Nanobody mutations against Acinetobacter acylphosphatase

Target sequence: MQQGFYLTVMGKVQGVGYRRWFAKQAQAKGLTGYVKNLANGEVEAVIYGERCAVQEMLDQSLVGPSRAEVTYLHYRSYDQTDDQGFSIVR

Starting nanobody sequence: QVQLQESGGGLVQAGGSLRLSCAASGRTSSLKAMGWFRQAPGKEREFVAAIDLSDGSTKYVDSVKGRFTISRDNSKNTVYLEMNSLKPEDTAVYYCGAILGLQDISVDPGYYAYWGQGTQVTVSS

Co-folded model of the target and the binder:
Amino acid sequence: MQQGFYLTVMGKVQGVGYRRWFAKQAQAKGLTGYVKNLANGEVEAVIYGERCAVQEMLDQSLVGPSRAEVTYLHYRSYDQTDDQGFSIVR
Amino acid sequence: QVQLQESGGGLVQAGGSLRLSCAASGRTSSLKAMGWFRQAPGKEREFVAAIDLSDGSTKYVDSVKGRFTISRDNSKNTVYLEMNSLKPEDTAVYYCGAILGLQDISVDPGYYAYWGQGTQVTVSS
Repeated sequence: MQQGFYLTVMGKVQGVGYRRWFAKQAQAKGLTGYVKNLANGEVEAVIYGERCAVQEMLDQSLVGPSRAEVTYLHYRSYDQTDDQGFSIVR
Repeated sequence: QVQLQESGGGLVQAGGSLRLSCAASGRTSSLKAMGWFRQAPGKEREFVAAIDLSDGSTKYVDSVKGRFTISRDNSKNTVYLEMNSLKPEDTAVYYCGAILGLQDISVDPGYYAYWGQGTQVTVSS
């Protein structure tokens, strides 16, 4: 079963290794999509793939790497993506 | 990882009552809200009711207001749906859903990250 989410992450999430950590986790799980810093200090991501892997990635996104402090996670189900792998967008 | 298990469905005559339960297990500390949706054959999943697990605030679809009550028992990680004055049009599979993290209650099933397997409610005339 395939599942996808668009998400935004708020808190102390830029300059703490969040995107690099996120991409590493997503790639290890075989997910497609991207992760990107937004100008407002938030992190945006799309994740798509096998349902259990996607749900695990969402769960991990609330935690982030040790230096991050996630205060808010907004997500919504998202149709399939054109992304061929998982990348960091600058 | 969160698992949701519904129970309490069954066959009941119109005007009757049922109480549905949804027990959450696993990493439940990350859940913000839980809610109920229903799906009749050939139709899309429809929002019924939801409750915020932190402050207890609730939301209902208009067609069930005054008849259905959602409640929580956080010590058991369980949400209940008390269904009174049941009508044949309430017949459906009732699904429990859960919202992960820090986002608010929603009527949109797209915001629910976890789902149960469903419990059948059949209201006969």

The site on this acylphosphatase spans a helical stretch from Cys52 to Leu62, the loop residue Val70, a strand from Thr71 to Ser77, and the strand residues Gln3 and Phe5. All structures and outcomes here are computed, and none has been tested by experiment. Numbering runs sequentially along each chain, not by an antibody scheme. Each step mutates the running best, initially the starting nanobody, which has no reliable modelled position on the target.

1. Gain, loss or no change from R27H with I99D? A predicted loss. CDR1 gives up a positive charge and CDR3 trades a hydrophobic side chain for an acid. Neither version docks convincingly, so contacts cannot explain the result.

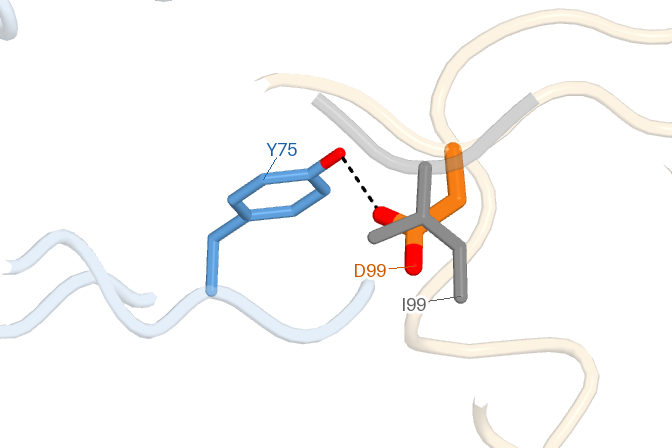
I99D beside target Tyr75, with the old side chain gray, the new one orange and the target's residues blue. Dashes in these pictures mark polar contacts in a single prediction; the description keeps to bonds found in a majority of the models.

2. Should L100G with D108E be avoided? Yes, predicted binding drops. CDR3 loses a leucine side chain and lengthens an acidic one, and the nanobody still has no dependable placement.

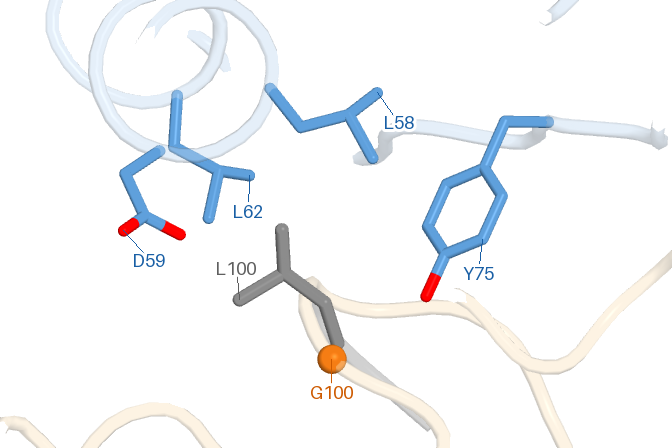
L100G with target Leu58, Asp59, Leu62 and Tyr75.

3. Do L100P and L102F make the association less stable? Yes, in the model. Proline stiffens CDR3 and phenylalanine adds bulk, but there is no settled complex in which to trace the cause.

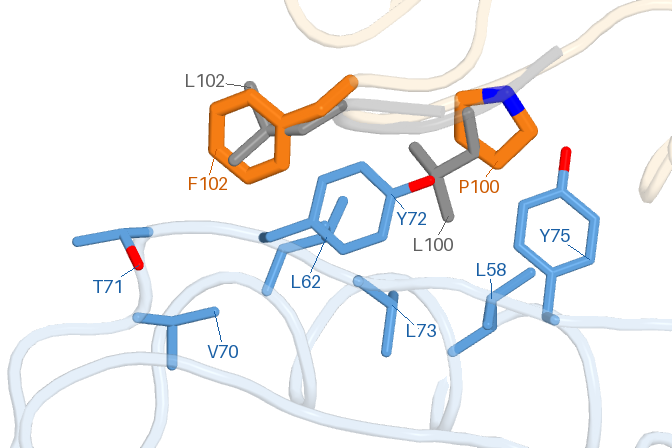
L100P and L102F with target Leu58, Leu62, Val70 to Leu73 and Tyr75.

4. Gain, loss or no change from G101K with G110H? A predicted gain, and both enter the running best. The nanobody now has a defined position. Its His110 rests against target Arg76 and Ser77 and hydrogen-bonds to Ser77 through its backbone, while Lys101 only grazes target Leu62. Replacing two glycines may steady CDR3, though their contributions cannot be separated.

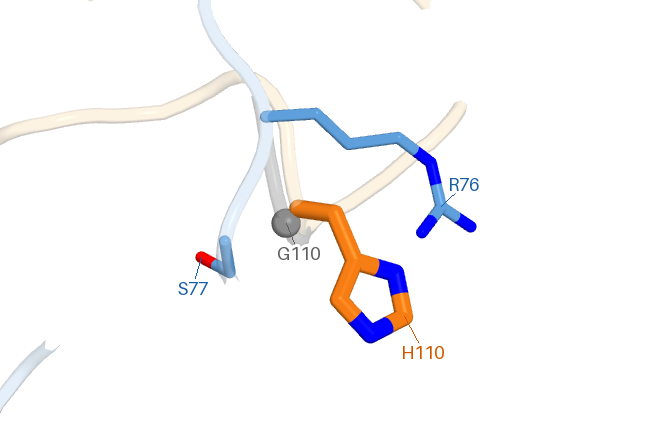
G110H beside target Arg76 and Ser77.

5. Should Q103M with Y111H be avoided? No, predicted binding improves, and both are carried forward. Met103 keeps the glutamine's contact with target His74 and Tyr75 but gives up its hydrogen bond to the Tyr75 backbone. His111 loses the tyrosine's packing and hydrogen bond with target His74, retaining the Arg76 contact and a backbone hydrogen bond to Tyr75. In CDR1, Ser30 gains a hydrogen bond to target Asp59. Methionine may suit the neighbouring rings, but the contacts do not clearly explain the gain.

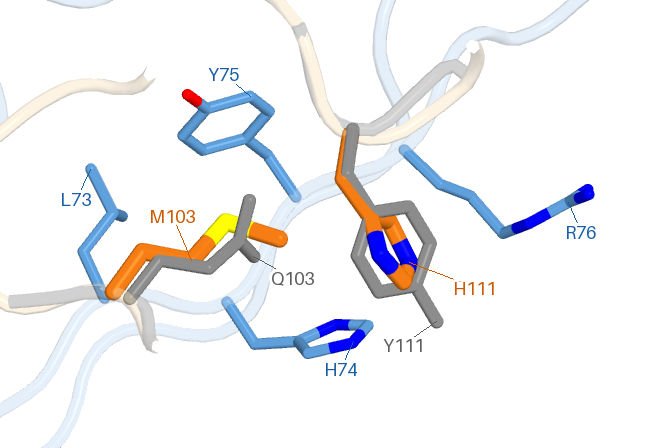
Q103M and Y111H along target Leu73 to Arg76.

6. Do L100W and H111M make the association less stable? Yes, much less in the prediction, and the docking becomes unreliable. In the running best, Leu100 nestles among target Leu58, Leu62 and Tyr75, and His111 lies against Arg76. Tryptophan may crowd that hydrophobic patch, though the methionine could also be responsible.

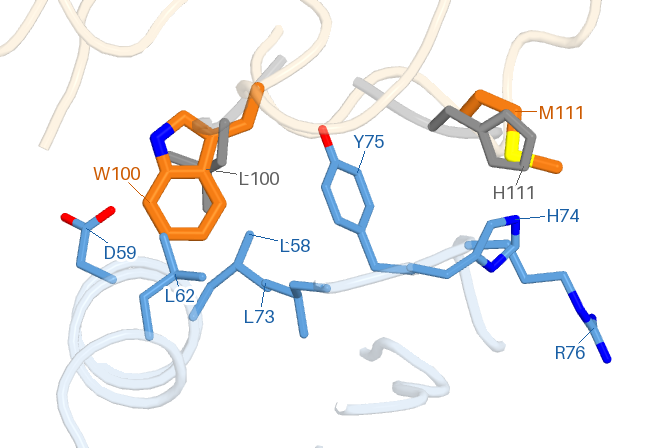
L100W and H111M with target Leu58, Asp59, Leu62 and Leu73 to Arg76.

7. Gain, loss or no change from I99L with M103K? A large predicted loss, leaving no trustworthy complex. Ile99 only brushes target Tyr75, whereas Met103 lies against both His74 and Tyr75. A charge may be unwelcome by those rings, or the change in branching at 99 may disturb CDR3.

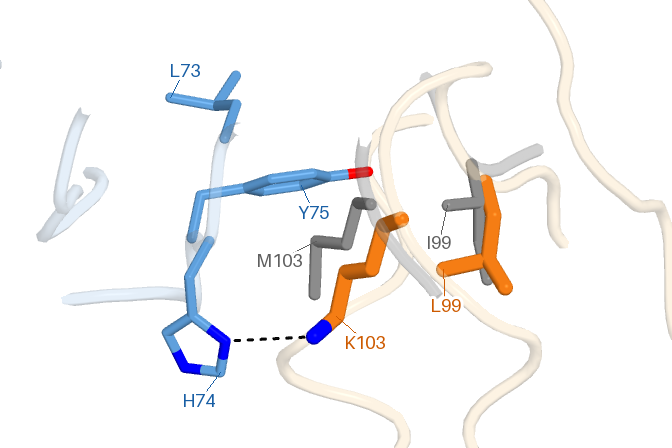
M103K and I99L near target Leu73, His74 and Tyr75.

8. Should Y112G with Y114K be avoided? Yes, predicted binding falls sharply and the placement becomes uncertain. CDR3 loses two rings: Tyr112, which skims target Phe5 and Tyr75, and Tyr114, which leans on Gln55. Either might also support the loop's shape.

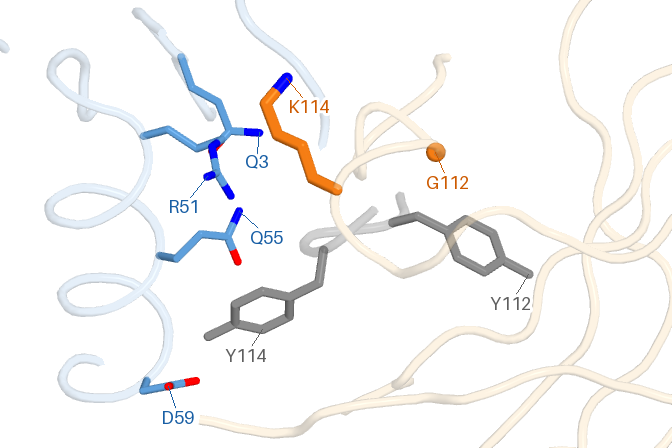
Y114K and Y112G with target Gln3, Arg51, Gln55 and Asp59.

9. Does Y114A make the association less stable? Yes, far less in the model, which no longer places the nanobody reliably. This lone mutation shows that Tyr114 matters, probably because a methyl group cannot cover target Gln55 as the ring does.

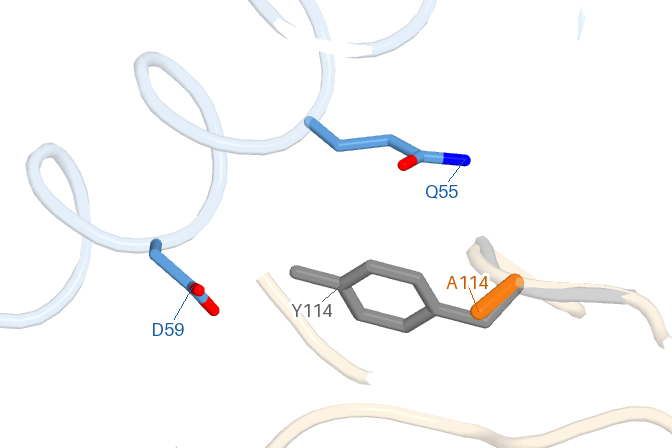
Y114A laid onto the earlier design's pose, beside target Gln55 and Asp59.

10. Gain, loss or no change from S30P with L100H? A large predicted loss, although the nanobody stays docked. Pro30 lacks the serine's hydrogen bond to target Asp59 and hardly reaches it. His100 keeps the leucine's contacts and adds a hydrogen bond to Asp59. Nanobody Asp108 gains a salt bridge to target Arg76, and Ala113 gains contacts with Gln3 and Phe5, while Gln1 and His110 lose hydrogen bonds to target Cys52 and Ser77, respectively. A polar ring among leucines, or a proline constraining CDR1, may outweigh the additions.

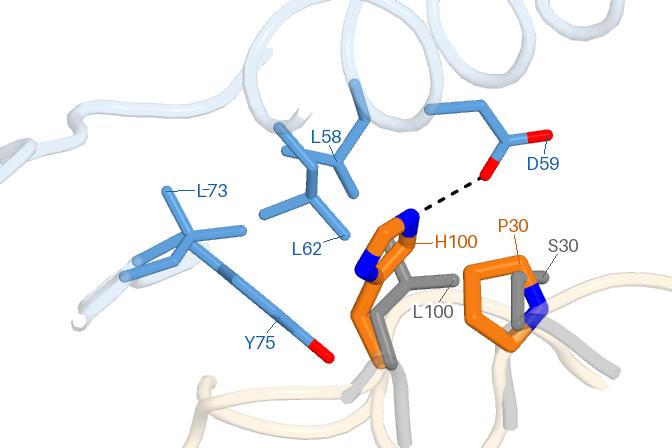
L100H and S30P with target Leu58, Asp59, Leu62, Leu73 and Tyr75.

11. Should Y114S be avoided? Yes, predicted binding drops steeply. Ser114 hydrogen-bonds to target Gln55 where the tyrosine pressed against it, and nanobody Gln1 loses its bond to the backbone of target Cys52. Together with the alanine result, this suggests that the ring's broad surface matters more than a hydroxyl alone.

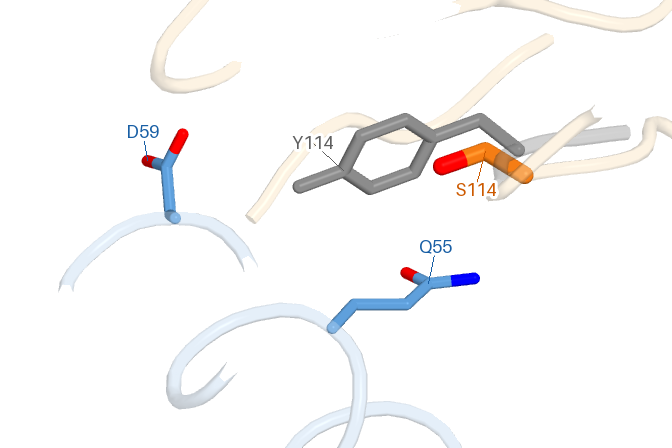
Y114S beside target Gln55 and Asp59.

12. Do L100F and H110R make the association less stable? Yes, the modelled association is far weaker and has no clear geometry. Phenylalanine is hydrophobic but may fit the leucine's place poorly. Arginine at 110 would bring a positive charge near target Arg76, where the histidine sits. Either could be the cause.

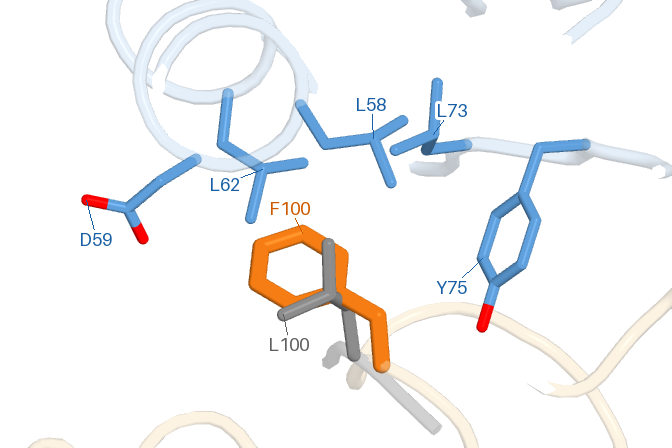
L100F with target Leu58, Asp59, Leu62, Leu73 and Tyr75.

13. Gain, loss or no change from R27K? Essentially no predicted change, so the running best keeps Arg27. Its salt bridge to target Asp59 disappears, and the lysine finds no lasting partner. Meanwhile, nanobody Asp104 meets target Tyr72, and Asp108 pairs with target Arg76. The CDR1 bridge seems dispensable, or these contacts compensate.

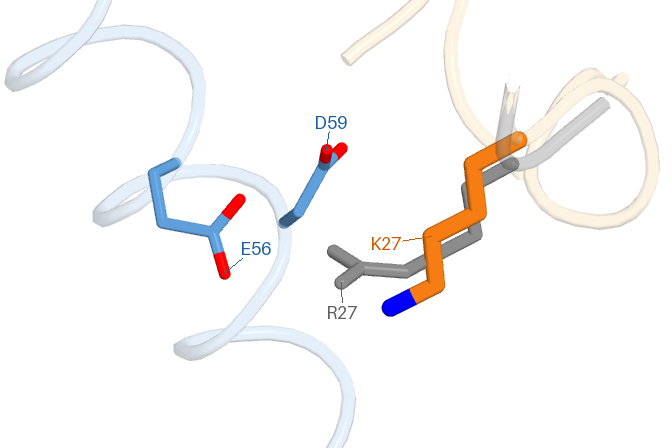
R27K near target Glu56 and Asp59.

14. Should K101T with L102D be avoided? Yes, predicted binding falls a long way and no credible docking remains. Lys101 makes little contact, but Leu102 sits among target Leu62, Val70, Thr71 and Tyr72, pairing its backbone with that of Leu73. An acid in this largely hydrophobic setting is the likelier problem, though it is not tested alone.

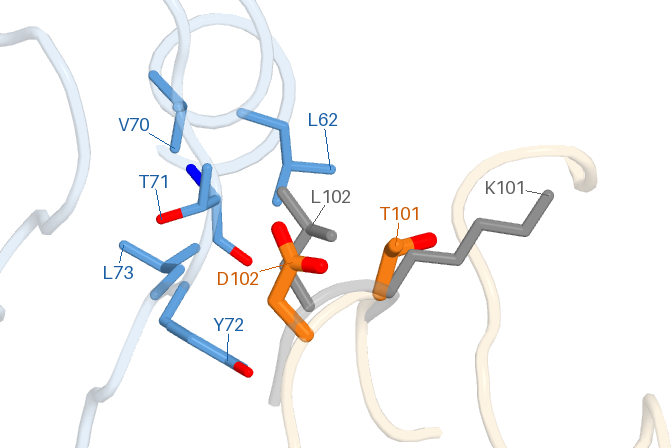
L102D and K101T laid onto the earlier design's pose, with target Leu62 and Val70 to Leu73.

15. Does S30I make the association less stable? No, it is predicted to become more stable, and Ile30 joins the running best. The serine's hydrogen bond to target Asp59 gives way to packing against Asp59 and Leu62. The nanobody also loses the Arg27 salt bridge and one hydrogen bond from His110 to target Ser77. Covering more of the helix with a nonpolar side chain appears to be worth those losses.

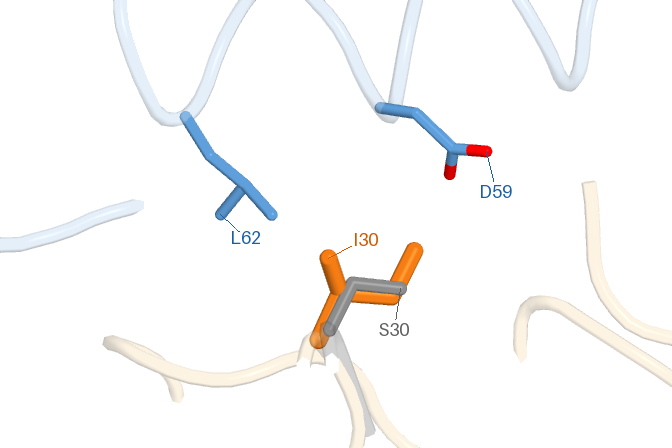
S30I beside target Asp59 and Leu62.

16. Gain, loss or no change from I30M with I99P? A large predicted loss, and the nanobody's position becomes doubtful. Flexible methionine may fit target Asp59 and Leu62 less snugly than isoleucine. Ile99 is only at the edge of target Tyr75, but proline there could distort CDR3.

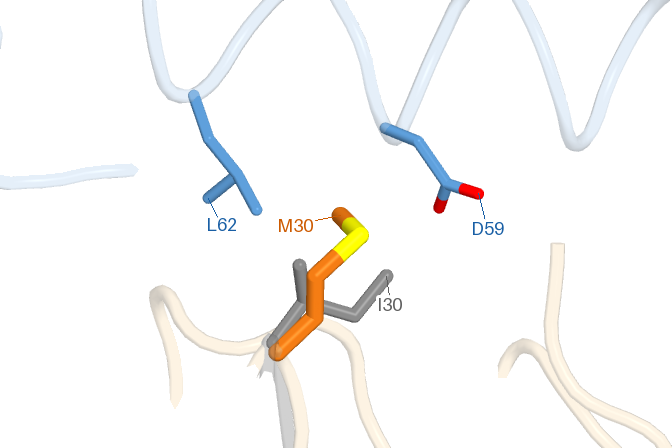
I30M laid onto the earlier design's pose, beside target Asp59 and Leu62.

17. Should L100R with Y114R be avoided? Yes, predicted binding is far poorer, with no dependable complex. One arginine replaces the leucine in the hydrophobic patch. The other replaces Tyr114, which now lies against target Gln55 and Asp59 and hydrogen-bonds to the latter. The nearby acid apparently cannot make up for the lost packing.

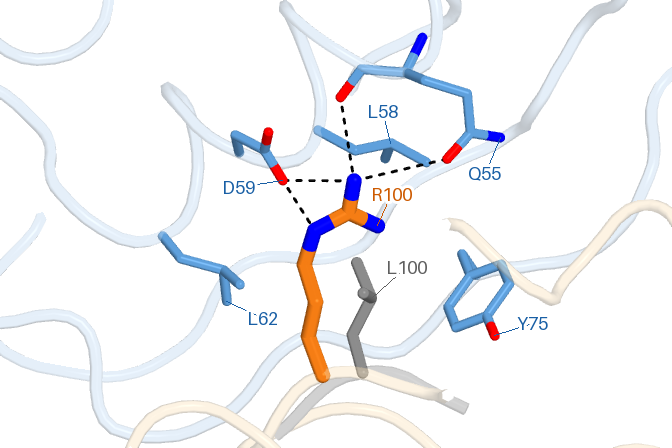
L100R with target Gln55, Leu58, Asp59, Leu62 and Tyr75.

18. Do I30P and I99L make the association less stable? Yes, much less in the prediction. Pro30 still meets target Asp59 but not Leu62, while Leu99 grazes Tyr75 as the isoleucine does. Nanobody Met103 loses contact with target His74, although Arg27 regains its bridge to Asp59. Reduced packing may explain the drop, but neither mutation is isolated.

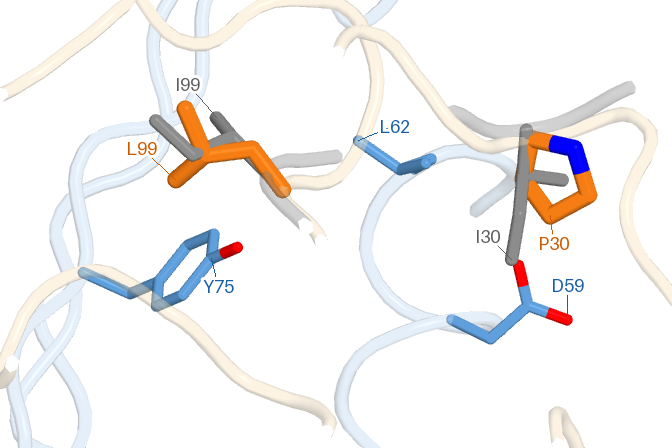
I30P and I99L with target Asp59, Leu62 and Tyr75.

The overall best comes from step 15 and carries S30I, G101K, Q103M, G110H and Y111H. Its predicted binding is far better than the start's, with moderate confidence in the interface.

Final nanobody sequence: QVQLQESGGGLVQAGGSLRLSCAASGRTSILKAMGWFRQAPGKEREFVAAIDLSDGSTKYVDSVKGRFTISRDNSKNTVYLEMNSLKPEDTAVYYCGAILKLMDISVDPHHYAYWGQGTQVTVSS

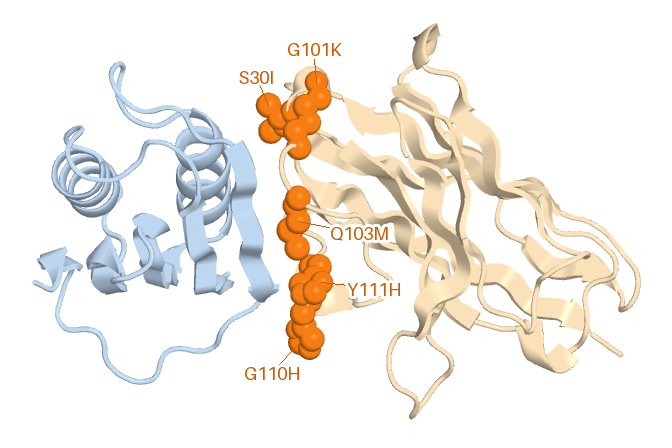
The whole final complex, with the target pale blue, the nanobody pale orange and the side chains that differ from the start as orange spheres.

What does this target want from a binder? The predictions favor nonpolar side chains around target Leu58, Leu62, Val70 and Tyr75, supplied by the nanobody's Leu100, Leu102 and Ile30. Along the target strand, they favor backbone hydrogen bonds from Leu102 to Leu73, from Leu100 and His111 to Tyr75, and from His110 to Ser77. Nanobody Met103 covers target His74 and Tyr75, with Asp104 meeting Tyr72 and Ala113 meeting Tyr75. On the target helix, the predictions favor the large ring of Tyr114 against Gln55 and Asp59, while the nanobody's Gln1 hydrogen-bonds to Cys52 and Asp59.

The clearest thing to avoid is a small side chain at 114. Designs that replace Ile99 or Leu100, put charges at 102, 103 or 114, or put proline at 30 also fare worse in the model, though always with a second mutation present. On this surface, the predictions tend to favor well-fitted packing over an extra hydrogen bond or salt bridge.